# Tuning a minibinder against Ribonuclease H

The target is Ribonuclease H.

Target sequence: MSGALSEAGAGPRPVVIHTDGACSGNPGPGGWGAILKFGDTEKELKGGEAHTTNNRMELLAAISALEALTRPCTVDLYTDSQYVKNGIGSWIHNWKRNGWKTADKKPVKNVDLWQRLDAALKSHQVRWHWVKGHAGHDENERADQLARDGLTENRMKSRIG

Starting binder sequence: MSFEAKYEFFERFDEASLQLADYMLRKGIVSEEEYMELFEIIEYAQDKTKRMLRRERRRLRRQ

The predicted pose of the binder on its target:
Amino acid sequence: MSGALSEAGAGPRPVVIHTDGACSGNPGPGGWGAILKFGDTEKELKGGEAHTTNNRMELLAAISALEALTRPCTVDLYTDSQYVKNGIGSWIHNWKRNGWKTADKKPVKNVDLWQRLDAALKSHQVRWHWVKGHAGHDENERADQLARDGLTENRMKSRIG
Amino acid sequence: MSFEAKYEFFERFDEASLQLADYMLRKGIVSEEEYMELFEIIEYAQDKTKRMLRRERRRLRRQ
């Protein structure tokens, strides 16, 4: 093996991202939060929708964090969402091959956000970290608070359209 | 009831729910559409158990 493999171990400094989603009903008011860290710099993102689901907010957190990056990055992305885990690790491969359809030839659930996530992932080298939501990680709790703040701030947004 | 016991229970609850949904799909008891609907319900429940445990941690930290 040549020195080319030694470069694989020296990769660029990653952007560390922590995400979470929240929903007070399902469907119902929801919010999402993300914390982006690069060196000593942190950026907090949040948002929400008055009528949504928990899984949509989990997706939107990851999407929004990746879309906020202004250049190609190496990303360490942390989420406690089993939905995102199974989608990224398994379901998305079949969906892309099958034209984003279920067996009944209907669009897969949340296809709009899944396609948006897939597009965002193409711009970056993303390493996924699946954390247990019950474990009490400080950054996960901060992202959760941002999600709840986003929920509160956007509870009535849908009436405006 | 100790925090550790509550944590273990919620972990088992989350795992069992997903295993049951996967079993139902594999055995043809539910369609793919029904499975995704069940998965959404399970994920919402997991968010609630996560918040229950976070409240307990905050309570214990204040002691």

All structures and binding outcomes here are computed predictions, not measurements.

## Trial 1: F39Y/E40S

What happens when F39Y/E40S adds a ring hydroxyl and removes an acid in the binder's second helix?

Result: The variant ranks lower than the start. Binder Phe39 originally rests against target Gln82, Tyr83, Asn86 and Trp91, while binder Glu40 hydrogen-bonds to target Thr53 and forms a salt bridge with Lys109. The variant cannot be placed reliably, and either substitution could be responsible.

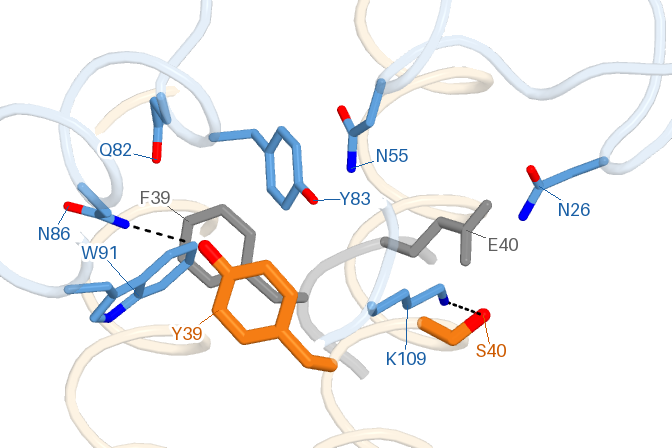
F39Y/E40S, with old side chains in gray, new ones in orange, and target residues including Tyr83, Trp91 and Lys109 in blue. These views use one predicted model apiece and draw its polar contacts as dashes; the description keeps to bonds found in a majority of the models.

## Trial 2: E40L

Can hydrophobic leucine replace that glutamate, with E40L alone?

Result: Predicted affinity is far lower than the start's, and no dependable binding geometry emerges. Leucine's side chain cannot hydrogen-bond to target Thr53 or pair with Lys109, which suggests that this site needs polar chemistry.

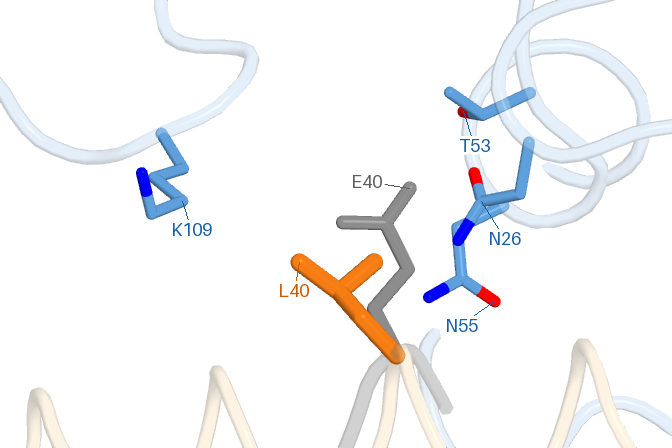
E40L beside target Asn26, Thr53, Asn55 and Lys109.

## Trial 3: Y44G/R61H

Farther along the second helix, what does Y44G/R61H do?

Result: The modelled interaction gets weaker. In the start, binder Tyr44 lies against target Cys23, Gly25 and Asn26 and hydrogen-bonds to the Ser24 backbone, while binder Arg61 pairs with target Glu141. Glycine removes the ring and tends to loosen helices, and histidine is mostly uncharged. Either could matter, but the variant's placement is uncertain.

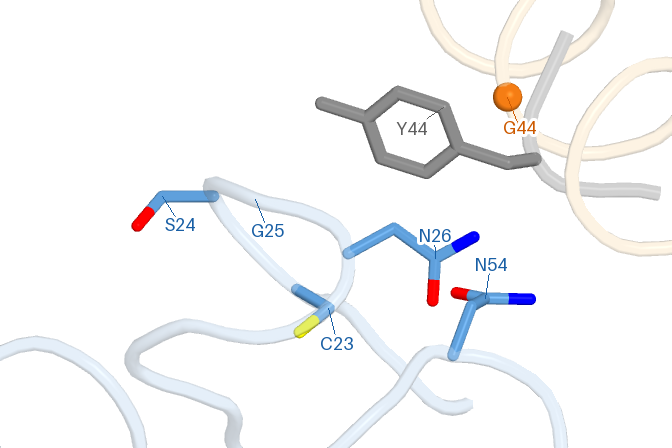
Y44G near target Cys23, Ser24, Gly25 and Asn26.

## Trial 4: E11W/Y35F

How does E11W/Y35F fare, making a position in each binder helix more hydrophobic?

Result: The ranking is about the same, so the start remains the running best. Binder Trp11 touches target Asp80, Val131 and Lys132, and binder Glu8 takes over Glu11's salt bridge to Lys132. Binder Phe35 meets target Trp91 as tyrosine did. Meanwhile, binder Phe10, Asp14 and Thr49 lose contact with target His134, so gains and losses may cancel.

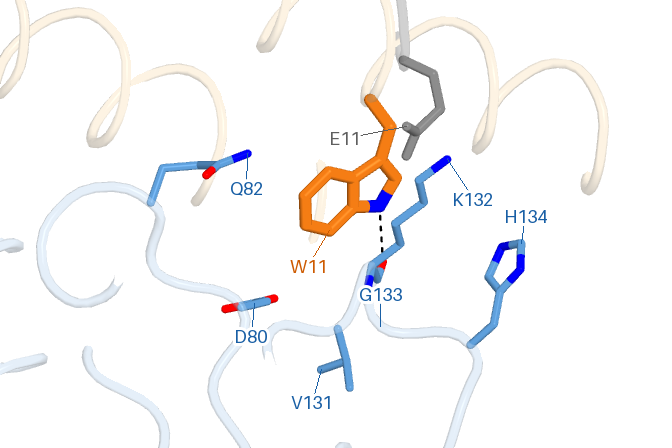
E11W with target Asp80, Val131, Lys132 and His134.

## Trial 5: E32D

Does length matter when E32D shortens an acid early in the second helix?

Result: The design ranks lower than the start. Binder Glu32 hydrogen-bonds to the backbone of target Ala103. Aspartate keeps the charge but is one carbon shorter and may not reach, although there is no reliable model of the complex to confirm this.

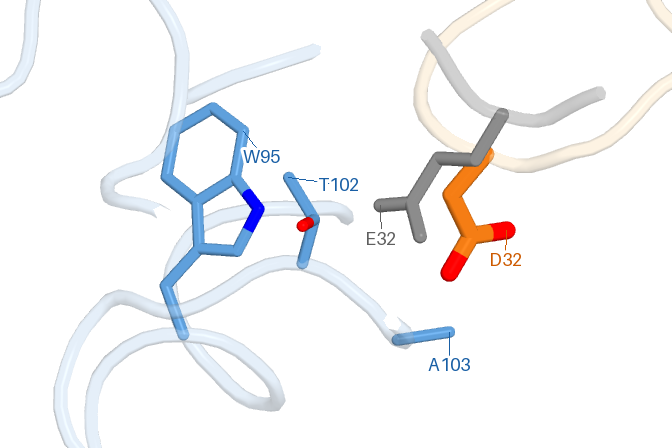
E32D beside target Trp95, Thr102 and Ala103.

## Trial 6: E32L/E33Y

What if E32L/E33Y makes both this acid and its neighbor neutral?

Result: Predicted affinity is lower, and the binding geometry is unresolved. Tyrosine removes the charge that binder Glu33 holds near the equally negative target Asp104, but leucine cannot reproduce binder Glu32's hydrogen bond to target Ala103. That loss may outweigh any relief, or the ring may fit poorly.

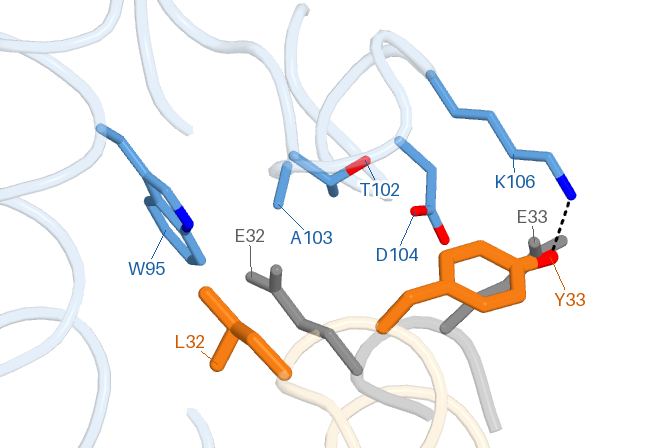
E32L/E33Y near target Trp95, Ala103, Asp104 and Lys106.

## Trial 7: E40R

What follows when E40R reverses the charge at binder position 40?

Result: The modelled interaction gets much weaker, leaving the start as the running best. Arginine would bring a positive charge toward target Lys109, glutamate's salt-bridge partner. Its contacts cannot be trusted in this model, but the outcome, together with that of leucine, suggests a preference for an acid.

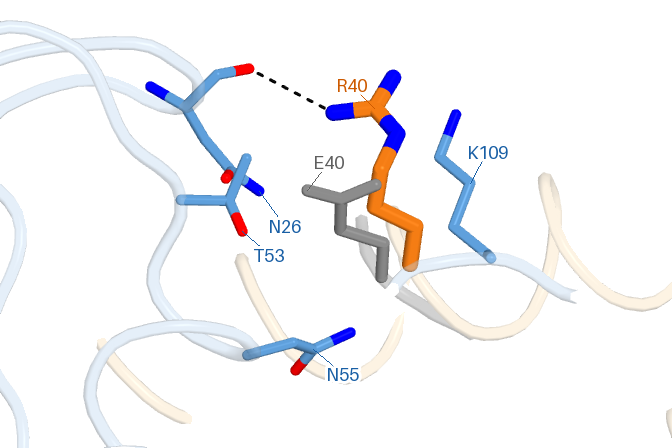
E40R with target Asn26, Thr53, Asn55 and Lys109.

## Trial 8: E43S

How does the design respond when E43S trims a glutamate midway along the second helix?

Result: It ranks far higher and becomes the running best, carrying E43S forward. Binder Glu43 pressed against target Asn55, Gln82 and Tyr83 and hydrogen-bonded to the Gln82 backbone; Ser43 simply hydrogen-bonds to Asn55. Binder Glu40 gains a hydrogen bond to target Asn26, and binder Arg51 a salt bridge to target Asp20, though some contact with target His134 is lost. A small, neutral residue plausibly lets the helix settle better.

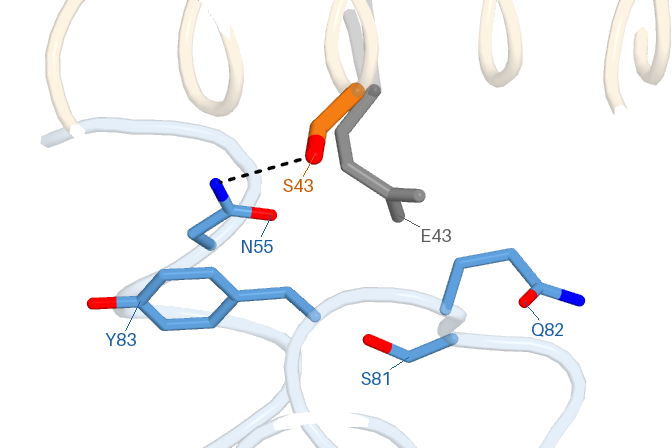
E43S among target Asn55, Ser81, Gln82 and Tyr83.

## Trial 9: E33R/Y35I

What comes of E33R/Y35I, which reverses a charge and removes a ring early in the second helix?

Result: Predicted affinity is far lower than the running best's. Binder Arg33 might be expected to attract target Asp104, whereas isoleucine lacks the flat ring that binder Tyr35 sets against target Trp91. Losing that ring is a possible cause, but without a credible bound structure or separate variants, the blame cannot be assigned.

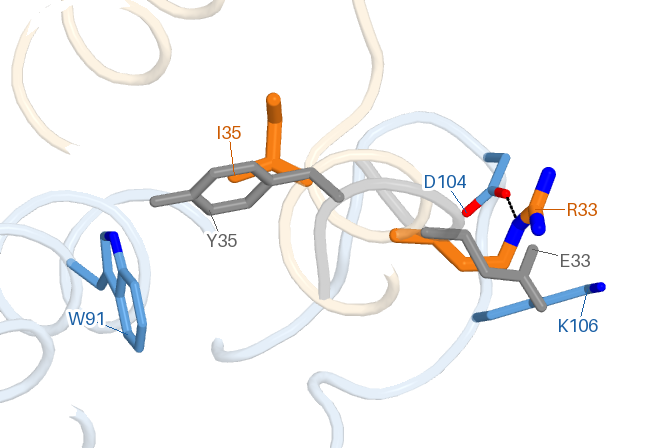
E33R/Y35I near target Trp91, Asp104 and Lys106.

## Trial 10: F39N/R54H

What is the effect of F39N/R54H, at two distant points on the second helix?

Result: The variant ranks far lower. Binder Asn39 only grazes target Asn55, Asn86 and Trp91, losing phenylalanine's broad packing. Binder Arg54 formed salt bridges with target Asp20, Asp80 and Asp144, whereas His54 merely rests against target Glu141. Both aromatic packing and charge pairing suffer, and either could explain the drop.

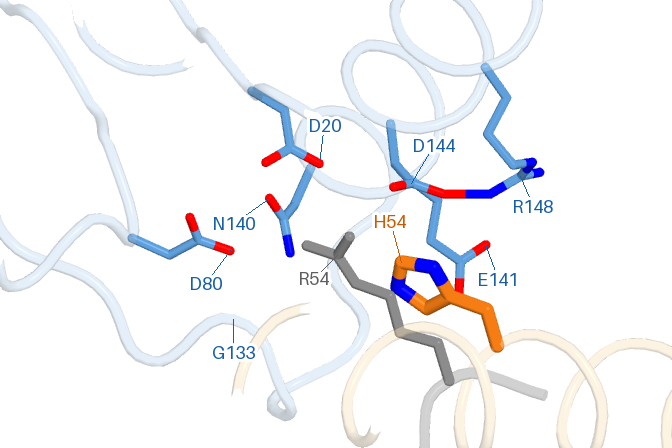
R54H with target Asp20, Asp80, Glu141 and Asp144.

## Trial 11: E33H/E40R

With serine now at binder position 43, how does E33H/E40R perform?

Result: The modelled interaction gets much weaker. Binder His33 removes the like charge near target Asp104 but finds no lasting partner. Binder Arg40 gives up glutamate's hydrogen bonds to target Asn26 and Asn55 and lies against positive Lys109. Repulsion there would fit the outcome of E40R alone.

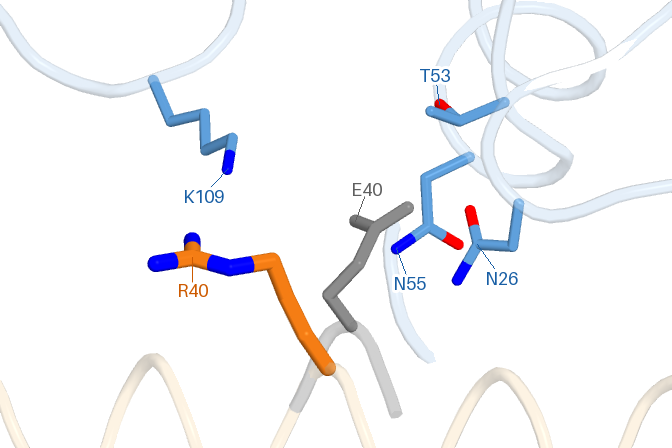
E40R near target Asn26, Thr53, Asn55 and Lys109.

## Trial 12: R51Y

What changes when R51Y exchanges a second-helix arginine for an aromatic ring?

Result: Predicted affinity is essentially unchanged, and the running best keeps arginine. Binder Arg51 pairs with target Asp20 and Asp144 but sits near positive Arg148. Tyr51 instead leans on Arg148, while binder Asp47 and Arg61 gain salt bridges to target Arg148 and Glu141, respectively. These may offset the lost pairings.

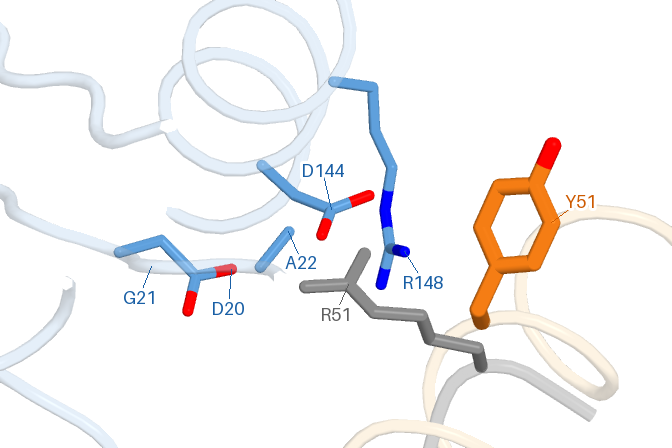
R51Y beside target Asp20, Asp144 and Arg148.

## Trial 13: E33S/E37D

What happens when E33S/E37D shortens two side chains early in the second helix?

Result: The modelled interaction gets stronger, and both substitutions join the running best. Where binder Glu33 faced a like charge, Ser33 hydrogen-bonds to target Asp104 through side chain and backbone and touches Lys106. Binder Asp37 forms a salt bridge with target Lys109, which Glu37 only brushed. Binder Ser31 and Glu32 also gain hydrogen bonds to target Asp104 and Trp95, respectively. Either substitution may contribute.

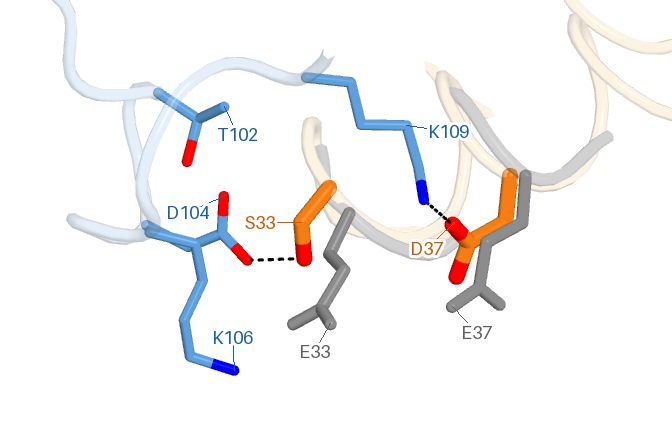
E33S/E37D with target Thr102, Asp104, Lys106 and Lys109.

## Trial 14: Y44T/K50S

Can small hydroxyl side chains serve in the middle of the second helix, as in Y44T/K50S?

Result: This variant ranks lower than the running best. Binder Thr44 hydrogen-bonds to target Asn26 but loses tyrosine's contact with Gly25. Binder Lys50 paired with target Asp20, Glu58 and Asp80, whereas Ser50 has no stable partner, and binder Arg51 loses its salt bridges too. Leaving this acidic cluster less well matched is a plausible cost, though K50S is not tested alone.

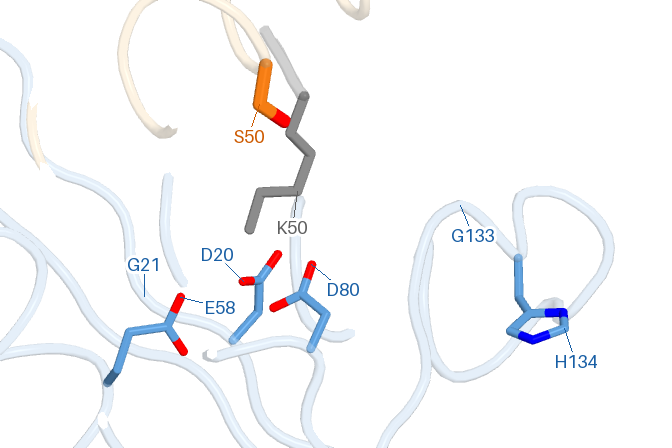
K50S near target Asp20, Glu58, Asp80 and Gly133.

## Trial 15: S43H

How does binder position 43 take a larger polar residue, with S43H?

Result: Predicted affinity is far lower, so serine stays. Binder His43 keeps the hydrogen bond to target Asn55 and adds packing against Asn55 and Tyr83, so lost contacts do not explain the drop. Since glutamate also ranks far below serine, the likely constraint is space.

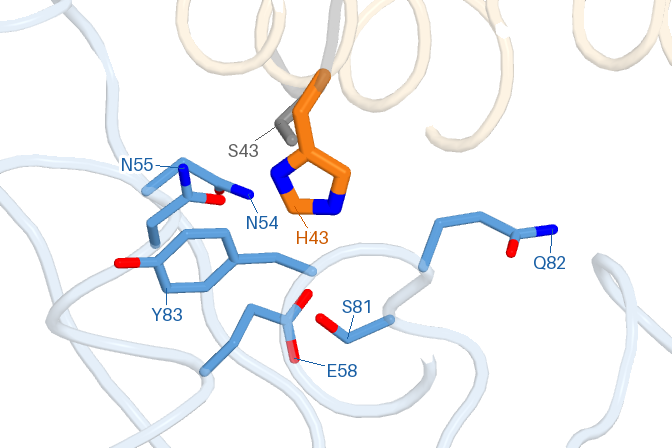
S43H among target Asn55, Gln82 and Tyr83.

## Trial 16: S33T/D47S

What does S33T/D47S do by adding a methyl group and removing an acid along the second helix?

Result: The ranking holds about level, and neither substitution is kept. Binder Thr33 retains serine's contacts and adds a hydrogen bond to target Thr102. Binder Ser47 removes Asp47's like charge near target Glu58 but scarcely reaches Asn54, and binder Arg51 loses its pairing with target Asp20. These effects may balance.

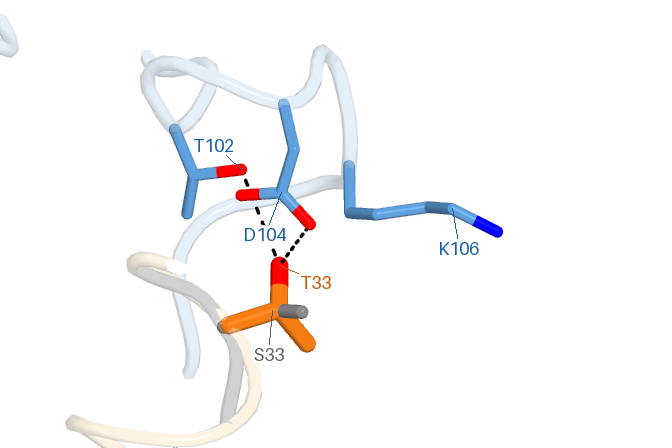
S33T beside target Thr102, Asp104 and Lys106.

## Trial 17: Y7V/F10K

What follows when Y7V/F10K replaces two aromatic residues in the binder's first helix?

Result: Predicted affinity is higher, making this the running best. Binder Tyr7 only skimmed target Lys132, and binder Phe10 had no consistent contact. Val7 and Lys10 both lie against target His134, to which binder Glu11 now hydrogen-bonds, and binder Arg57 gains a hydrogen bond to the target Ala135 backbone. The pair appears to fit this loop better, though their shares are unknown.

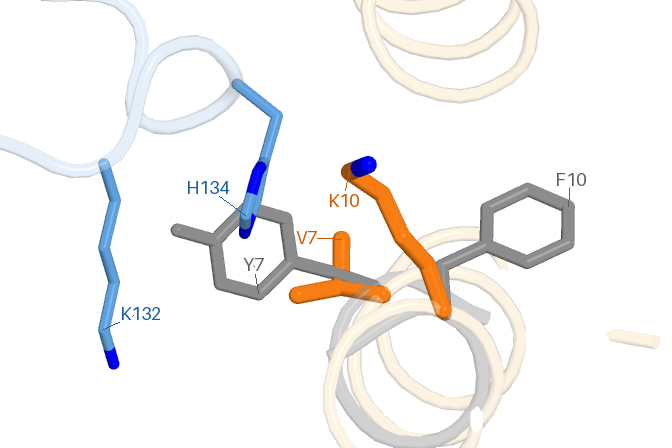
Y7V/F10K with target Lys132 and His134.

## The final design and what the target wants

The overall best design carries Y7V/F10K/E33S/E37D/E43S. It ranks far higher than the start, and its interface is predicted with confidence.

Final binder sequence: MSFEAKVEFKERFDEASLQLADYMLRKGIVSESEYMDLFEIISYAQDKTKRMLRRERRRLRRQ

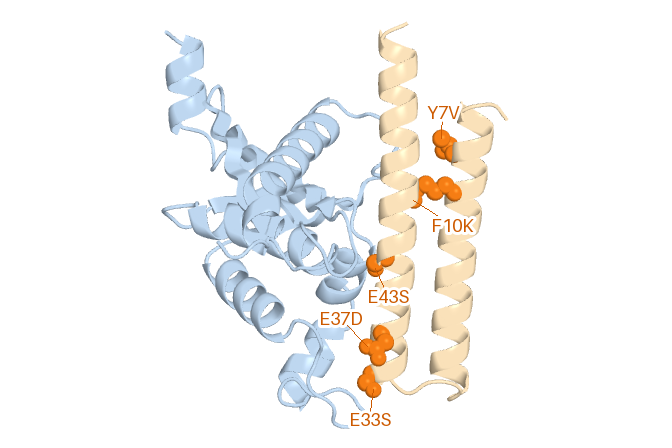
The final complex, with the target in pale blue, the binder in pale orange, and side chains that differ from the start as orange spheres.

The binder's second helix carries most of the interface. The predictions most clearly favor a small serine at position 43 and glutamate at 40, both hydrogen-bonded to target Asn55. They disfavor the larger glutamate or histidine at 43, and leucine or arginine at 40. At binder position 32, they prefer glutamate to the shorter aspartate beside target Ala103.

Evidence from paired substitutions is less direct. It favors aromatic binder residues at 35 and 39 against target Trp91, and at 44 against target Gly25 and Asn26. Long, positive side chains at binder positions 50 and 54 suit the acidic cluster around target Asp20 and Asp80. Variants that remove these rings or charges rank lower, although binder position 51 tolerates tyrosine.

Toward the edges, the predictions favor a small hydroxyl residue at binder position 33 for target Asp104, aspartate at 37 for target Lys109, and valine and lysine in place of rings at 7 and 10 for target His134.